Biochemist: The target is a glutathione transferase from Apatococcus: MAGEPTIHYFPIRGRAEPLKLVLTTQGVSFKLHTLGLEEIKDLSNFKFGQAPAYSDDEVEHLVQSNAILRHLGRKYNLYGSSRTENAAVDEAIDGVEDLQLKYVGLIYGGKLADDAKASYWSTHGDPKNKTARNGGAHLGFLASLLSSATNGHIVGSSLTIADVAVWNITDNHLQIFPKEIEGEYPELAQFHKQFASLPAIKSYLNSDLRLGQNNGNGLG

The starting minibinder is: MDFEFYGEDIDLAIKLFEQMDELYDNQHASGKYNPKDSEELWDAFIDYSKYGGDKDDVIDLIEKLE

Computed backbone of the complex, before any changes:
């Protein structure tokens, strides 16, 4: 008997949400095991002192949220159909991770104050930004992945874990910057709408399994 | 919660996170919050907690901004 996979995480969406989304796209039920901070100190169960951890019939307490996401990509054939597409999936996931690290600074450091939001958008969201360290706003870099999209997918012509990663970071930013993204990145807004309209995803997003709190301090 | 800690310094990383959280609350309440300083401190904390960066960079920035 293949048991249901378990996600071990805090009672927030956070870094576990892409994992839930992948499993949902595959019609796979899962269990949530709610953690407190004291539990991640047990390094025999939480290697690197990290959450989320993930368990299924193939892995036990796998940590590193992007390693888990890639495991699911391989397990459910959501990683592209060629080495070139595999590389593009990895590129997108690592690109999303770069922005995720800035996003949590806005949440926990900036506390979503008006000036923190304005500074964040000017640096990481505004397509007119030419003075950012990387020469452009990171949301613009992610939006550019859609310029070669096929059937509304970031990589190739079929669903991959890249779609899930880009959707989730876009959804997080739409909660804070809805008008700005709709105005400056209509392609991201349309991608977000199309993914959310997938029947399994639509059902999940309207269910009690979709936790209301994304971040540990209740913002966002 | 959204970051990865290095090994046996988990207690220190949590303590620094809690100190930063209180620092930010105080700065927002007093009108002293500066987005550039906040991003610098967050980047230092991410470097420490995820990429093996120097804990003293975080500590020094907390002290500077207190």

All structures and binding changes here are computational predictions rather than measurements.

What does the binder replacement E8R do?

Structural biologist: It is predicted to be harmless, with no real gain. Neither Glu8 nor Arg8 keeps a contact with the target from this loop, which may be why reversing the charge matters so little. The starting design remains our template, the best so far on which each step builds.

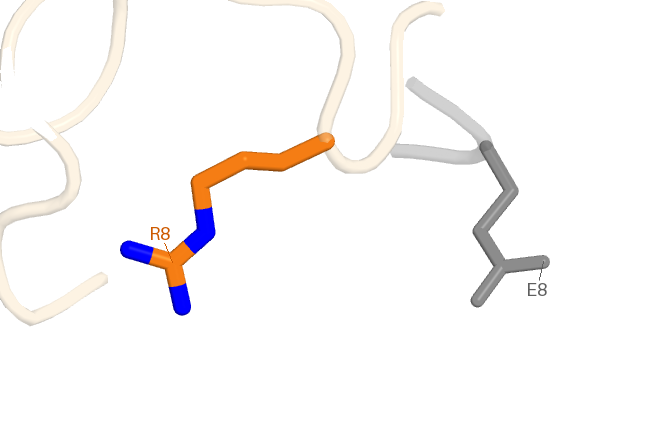
E8R, with the old binder laid onto the new pose and no target residue near enough to draw; close-ups show old side chains in gray, new ones in orange and target residues in blue. Only one of the repeated predictions is pictured each time, with dashes for its possible hydrogen bonds; the text goes by what most predictions agree on, which may be fewer bonds.

Biochemist: How about F5Y/E39Y/I46A?

Structural biologist: It is predicted to bind far worse. In the template, Phe5 in helix 1 grazes target Phe48, Gly49 and Gln50. In helix 3, Glu39 hydrogen-bonds to target His124 and Ile46 rests against target Leu101. Alanine could lose that packing and tyrosine might crowd the polar contact, but the variant cannot be placed reliably.

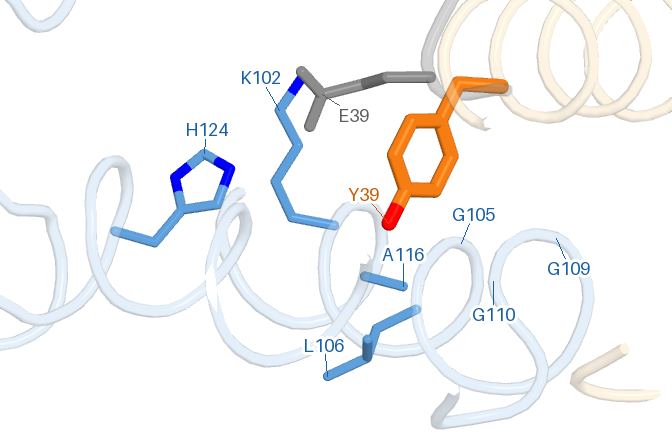
E39Y, with target residues including Lys102, Leu106 and His124.

Biochemist: And H28M/Y33N/P35R/W42H?

Structural biologist: That comes out far behind in the prediction, with no dependable pose. Binder His28 originally hydrogen-bonds to the target backbone at Gly109 and Gly110, while binder Tyr33 and Pro35 meet the target around Asp115. Binder Trp42 covers target Val104, Gly105 and Tyr108. A smaller, more polar histidine probably covers that patch poorly, though any of the four replacements could contribute.

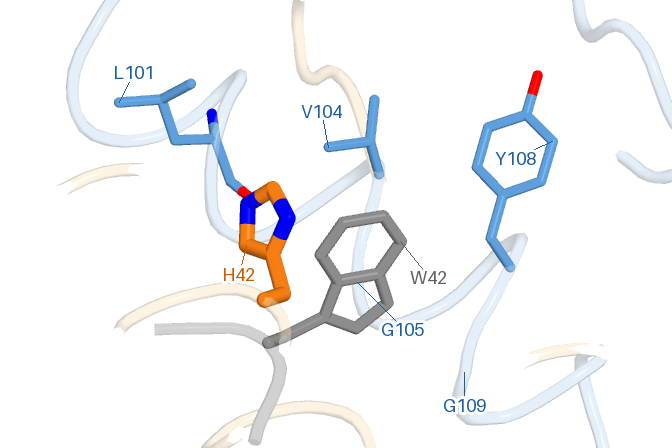
W42H laid onto the earlier pose, with target residues including Val104, Gly105 and Tyr108.

Biochemist: What happens with F5I/Y6F/E8R/D56N?

Structural biologist: The combination is predicted to be helpful and becomes the template. Binder Ile5 now brushes target Arg15 and Leu101, and binder Arg8 lies against target Phe48. Positions 6 and 56 have no steady contact before or after. Binder Glu4 gains a backbone-to-backbone hydrogen bond with target Ala51, while binder Tyr24 shifts from target Tyr108 and Gly109 to Gly110 and Lys111. The binder seems to settle differently, but no single replacement can take credit, and E8R alone is neutral.

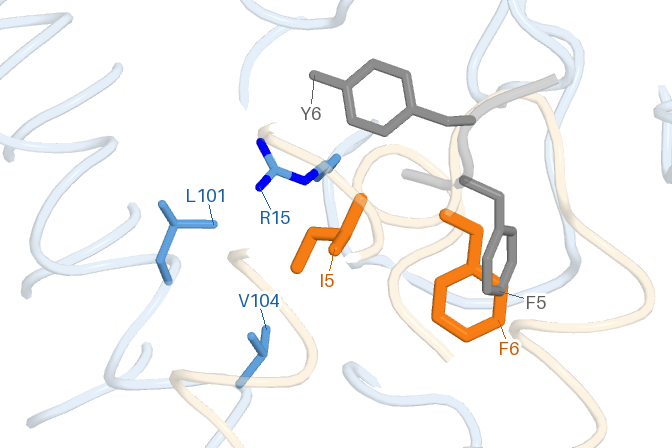
F5I/Y6F, with the old binder laid onto the new pose, beside target Arg15, Leu101 and Val104.

Biochemist: What does K36N do to that template?

Structural biologist: It is predicted to be very harmful. Lys36 in binder helix 3 hydrogen-bonds to target Thr123. Asparagine is shorter and uncharged, so lost reach or charge may be responsible, though its pose is too uncertain to tell.

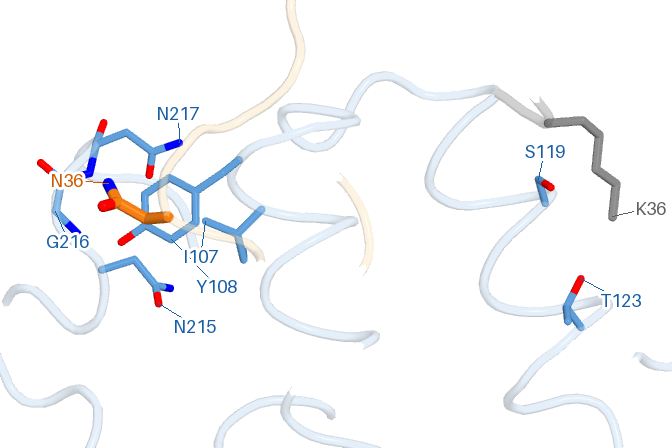
K36N laid onto the earlier pose, with target residues including Ser119 and Thr123.

Biochemist: How does D2G/I5M/E39Y fare?

Structural biologist: It is far inferior by the score and has no reliable placement. Glycine removes the carboxylate that binder Asp2 pairs with target Arg15, methionine alters the light contact at position 5, and tyrosine replaces the glutamate bonded to target His124. Both steps containing E39Y fare badly, but neither isolates it.

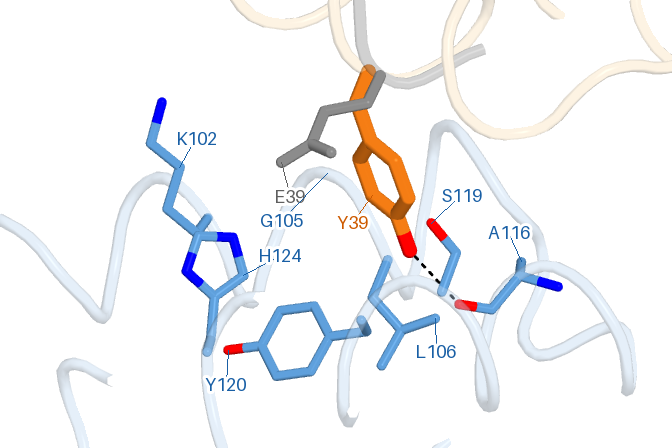
E39Y, with target residues including Ser119, Tyr120 and His124.

Biochemist: What about M1Y/D21T/Y33W?

Structural biologist: It is predicted to bind worse. In helix 2, Thr21 still touches target Lys111 but lacks Asp21's salt bridge. Binder Tyr1 packs against target Tyr108, where Met1 makes a backbone hydrogen bond, and binder Trp33 simply keeps the loop's contacts with target Asp115 and Ala116. Lost polar interactions may outweigh any new packing.

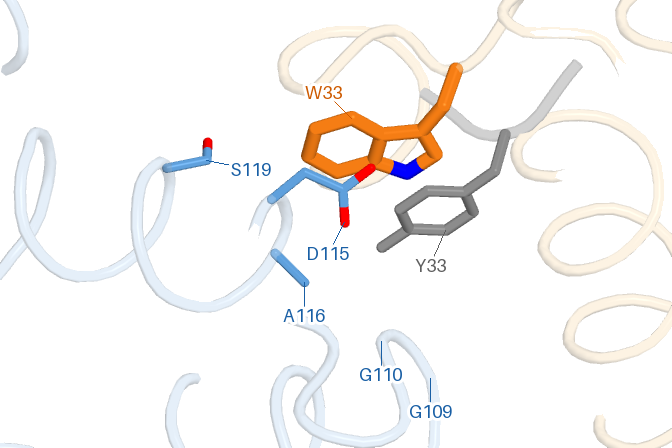
Y33W, with target residues including Asp115 and Ala116.

Biochemist: And W42L alone?

Structural biologist: It comes out behind in the prediction. Trp42 in helix 3 lies against target Gly105 and Tyr108, whereas leucine only skims target Leu101 and Gly105. Glycine leaves the target helix exposed, and a broad ring probably fills that space better.

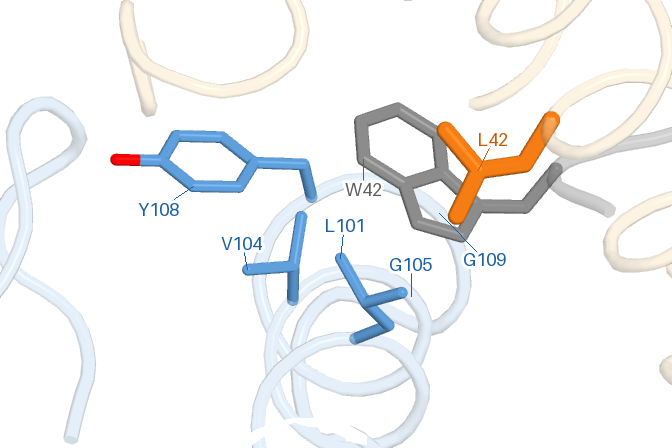
W42L, with target residues including Leu101, Gly105 and Tyr108.

Biochemist: Where does I14G/F17T/Y51L land?

Structural biologist: Far behind in the prediction, without a trustworthy pose. Binder Ile14, Phe17 and Tyr51 pack against target Leu37, Tyr108 and Leu101, respectively. Shrinking all three probably sacrifices hydrophobic contact, and glycine may also destabilize helix 2.

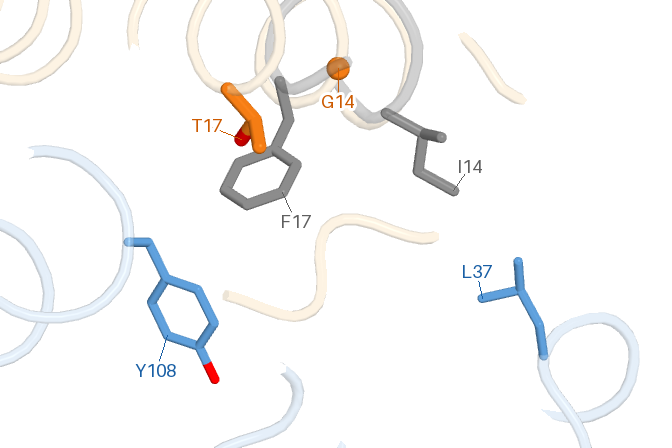
I14G/F17T laid onto the earlier pose, with target Leu37 and Tyr108.

Biochemist: What is the effect of E4I?

Structural biologist: It is predicted to be harmful. Glu4 in helix 1 forms a salt bridge with target Arg15 and hydrogen bonds with target Ser65, while its backbone bonds to target Gln50 and Ala51. Isoleucine merely grazes Gln50. This polar site apparently suits a carboxylate, despite the target's nearby Glu97.

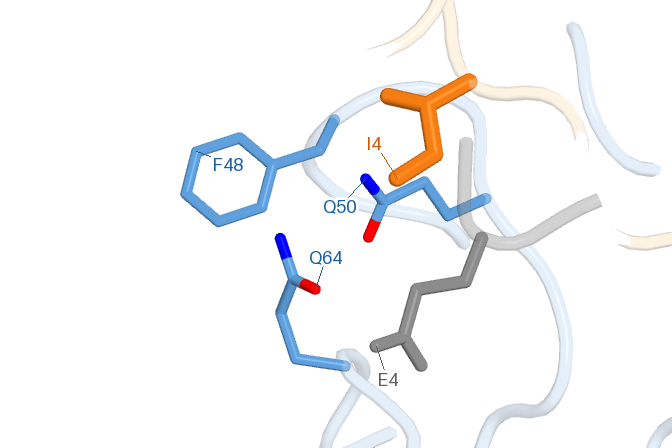
E4I, with the old binder laid onto the new pose, beside target Phe48, Gln50 and Gln64.

Biochemist: How about Y24V/K36H/E39L?

Structural biologist: That variant is predicted to bind much worse, and its placement is unresolved. It replaces the binder ring lying on target Gly110 and Lys111, along with the hydrogen-bond partners of target Thr123 and His124. Valine offers less surface, histidine less reach and leucine no polar group, so each could contribute.

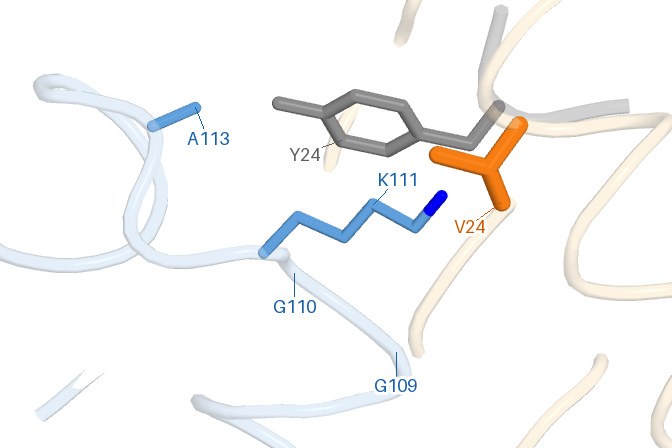
Y24V, with target Gly109, Gly110, Lys111 and Ala113.

Biochemist: And E4D/I14V/D25A?

Structural biologist: By the score it is far inferior, and no convincing pose emerges. Binder Asp4 keeps the charge but may fall short of target Arg15 and Ser65. Val14 trims a side chain touching target Leu37, and Ala25 cannot form a salt bridge with target Lys111. These effects can't be separated.

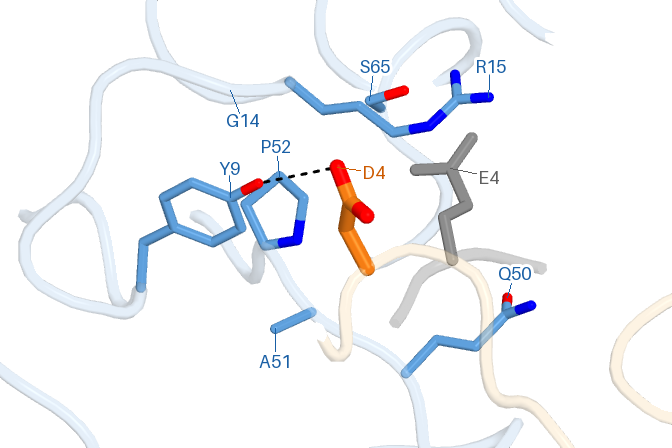
E4D, with target residues including Arg15, Gln50 and Ser65.

Biochemist: What does Q19L do?

Structural biologist: It is predicted to bind better and becomes the template. Neither residue at this helix 2 position keeps a target contact. Elsewhere, binder Glu39 gains a hydrogen bond to target Ser119, while binder Asp25 loses its salt bridge and Ile14 its packing. Leucine may favor the helix, but the contacts don't explain the gain.

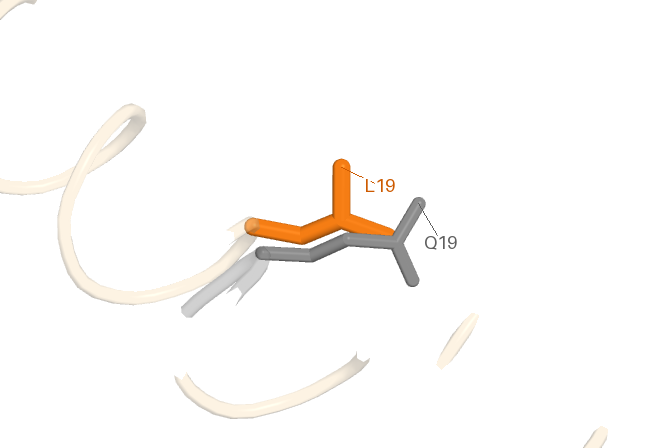
Q19L, with no target residue close enough to draw.

Biochemist: How does F3Y/I10R/E39Q/D43N compare?

Structural biologist: It comes out far behind in the prediction. Binder Tyr3 keeps Phe3's contacts with target Phe10, Leu37 and Ile40, but binder Arg10 only brushes target Leu37, Ile40 and Lys41, where Ile10 packs. Binder Gln39 loses the bond to target Ser119, and binder Asn43 the salt bridge to target Lys102. The bridge from binder Asp11 to target Lys41 also disappears. A more positive face plausibly suits those lysines poorly.

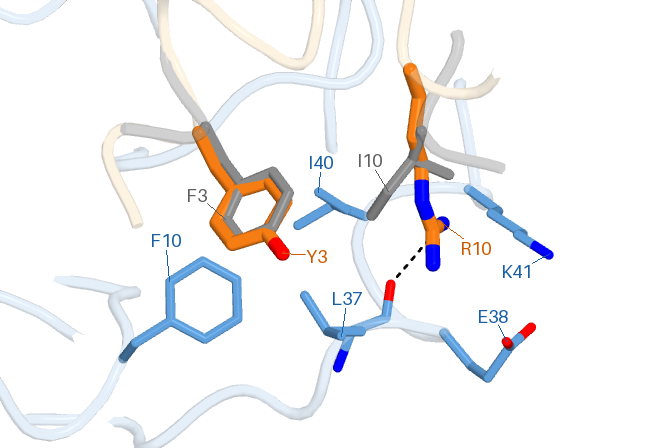
F3Y/I10R, with target residues including Phe10, Leu37, Ile40 and Lys41.

Biochemist: What about E22K/S30T/E66Q?

Structural biologist: It is predicted to be very harmful. Positions 22 and 30 in helix 2 and position 66 at the binder's end have no lasting target contact either way. Binder Tyr24 loses its packing with target Gly110, and binder Trp42 with target Tyr108, so the effect appears indirect.

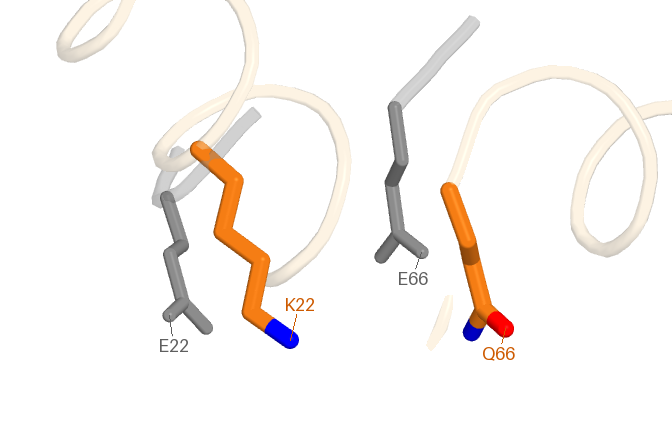
E22K/E66Q, with no target residue within drawing range.

Biochemist: And D2Q/S38Y/W42S?

Structural biologist: It is predicted to bind far worse, with no settled pose. Binder Gln2 lacks the charge to pair with target Arg15. Binder Ser38 hydrogen-bonds to the backbone of target Gly109, where tyrosine may be too bulky. Serine at 42 removes the broad ring, which W42L already suggests is costly.

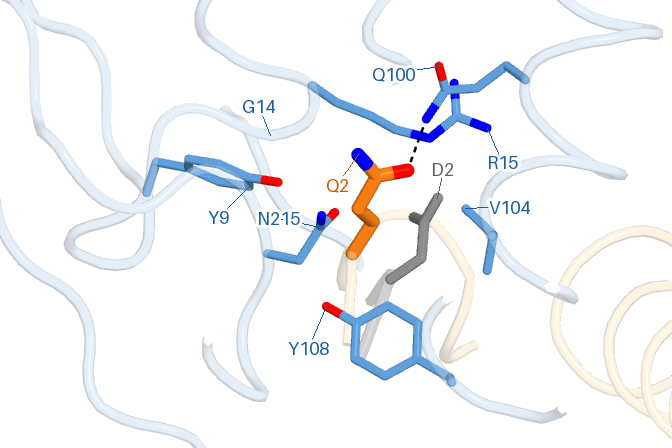
D2Q, with target residues including Arg15, Val104 and Tyr108.

Biochemist: What happens with E22K/Y48R/E66Q?

Structural biologist: It is far superior by the score and becomes the template. None of these positions steadily touches the target, before or after. Binder Ile5 and Ile46 gain packing against target Val104, while binder Phe3 and Trp42 lose some contacts, which hardly explains so large a gain. E22K/E66Q also appears in the losing step with S30T, so the difference points to adding Y48R in helix 3, keeping Ser30, or both.

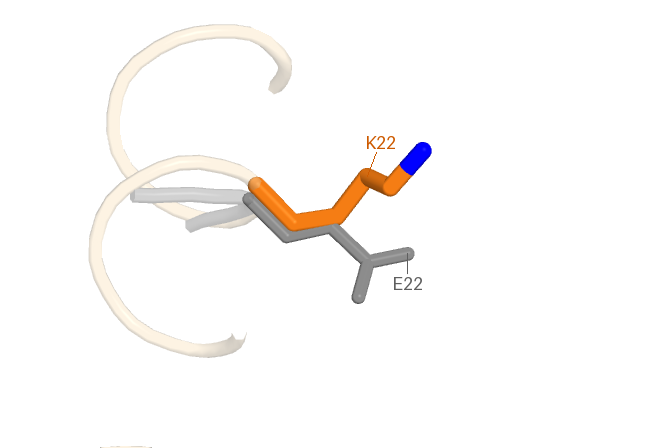
E22K, with no target residue near enough to show.

Biochemist: How does M1G/F3Y/G7Q/W42M fare?

Structural biologist: It is predicted to bind much worse and cannot be positioned with confidence, so the template stays. Gly7 in helix 1 sits lightly against target Ile40 and Gly49, perhaps leaving no room for glutamine. The other replacements affect binder Met1's backbone bond to target Tyr108, Phe3's packing against target Phe10 and Leu37, and Trp42's cover of target Tyr108 and Gly109. The blame can't be apportioned.

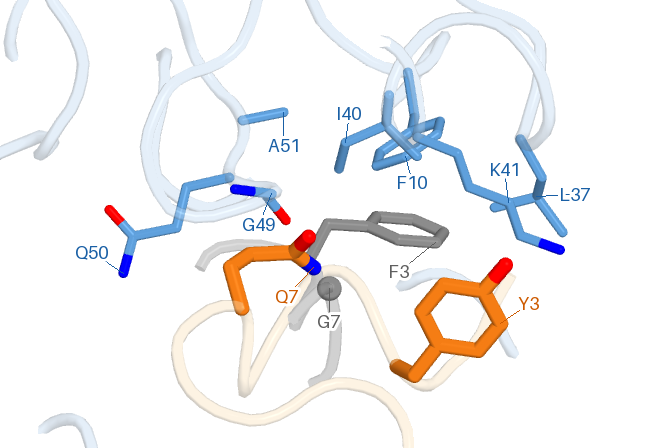
F3Y/G7Q, with target residues including Phe10, Leu37, Ile40 and Gly49.

Biochemist: Which design is best overall?

Structural biologist: The one carrying F5I/Y6F/E8R/Q19L/E22K/Y48R/D56N/E66Q. It has a confidently modelled interface and is predicted to bind far better than the start: MDFEIFGRDIDLAIKLFELMDKLYDNQHASGKYNPKDSEELWDAFIDRSKYGGDKNDVIDLIEKLQ

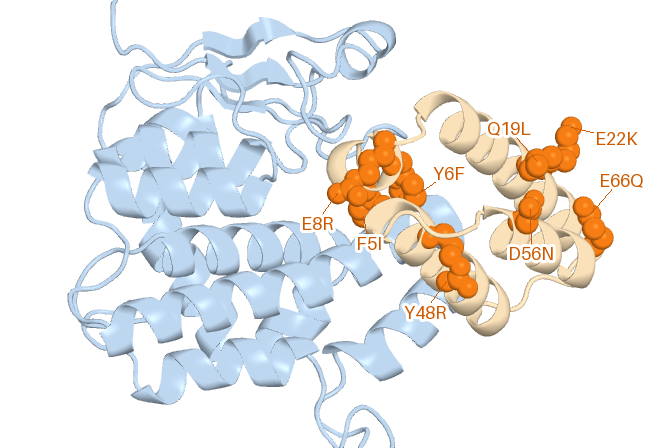
The whole final complex, with the target pale blue, the binder pale orange and side chains that differ from the start as orange spheres.

Biochemist: So what does this target want from a binder?

Structural biologist: The predictions favor acidic side chains facing its positive charges: binder Asp2 and Glu4 at target Arg15, and binder Asp11, Asp21 and Asp43 at target Lys41, Lys111 and Lys102, respectively. Long polar side chains, binder Lys36 and Glu39, reach target Thr123 and Ser119.

They also favor hydrophobic cover. Binder Phe3 and Ile10 meet the target around Leu37 and Ile40, binder Ile5 and Ile46 cover target Leu101 and Val104, and the rings of binder Phe17, Tyr24 and Trp42 line the target from Tyr108 to Lys111.

Single replacements give the clearest warnings: avoid making binder Glu4 hydrophobic, shortening and neutralizing Lys36, or shrinking Trp42. Combined steps suggest caution about removing interface acids or crowding Gly7 and Ser38. The predicted gains keep the main anchors and largely involve positions at the edge of the interface or outside it, although replacements there can also do harm.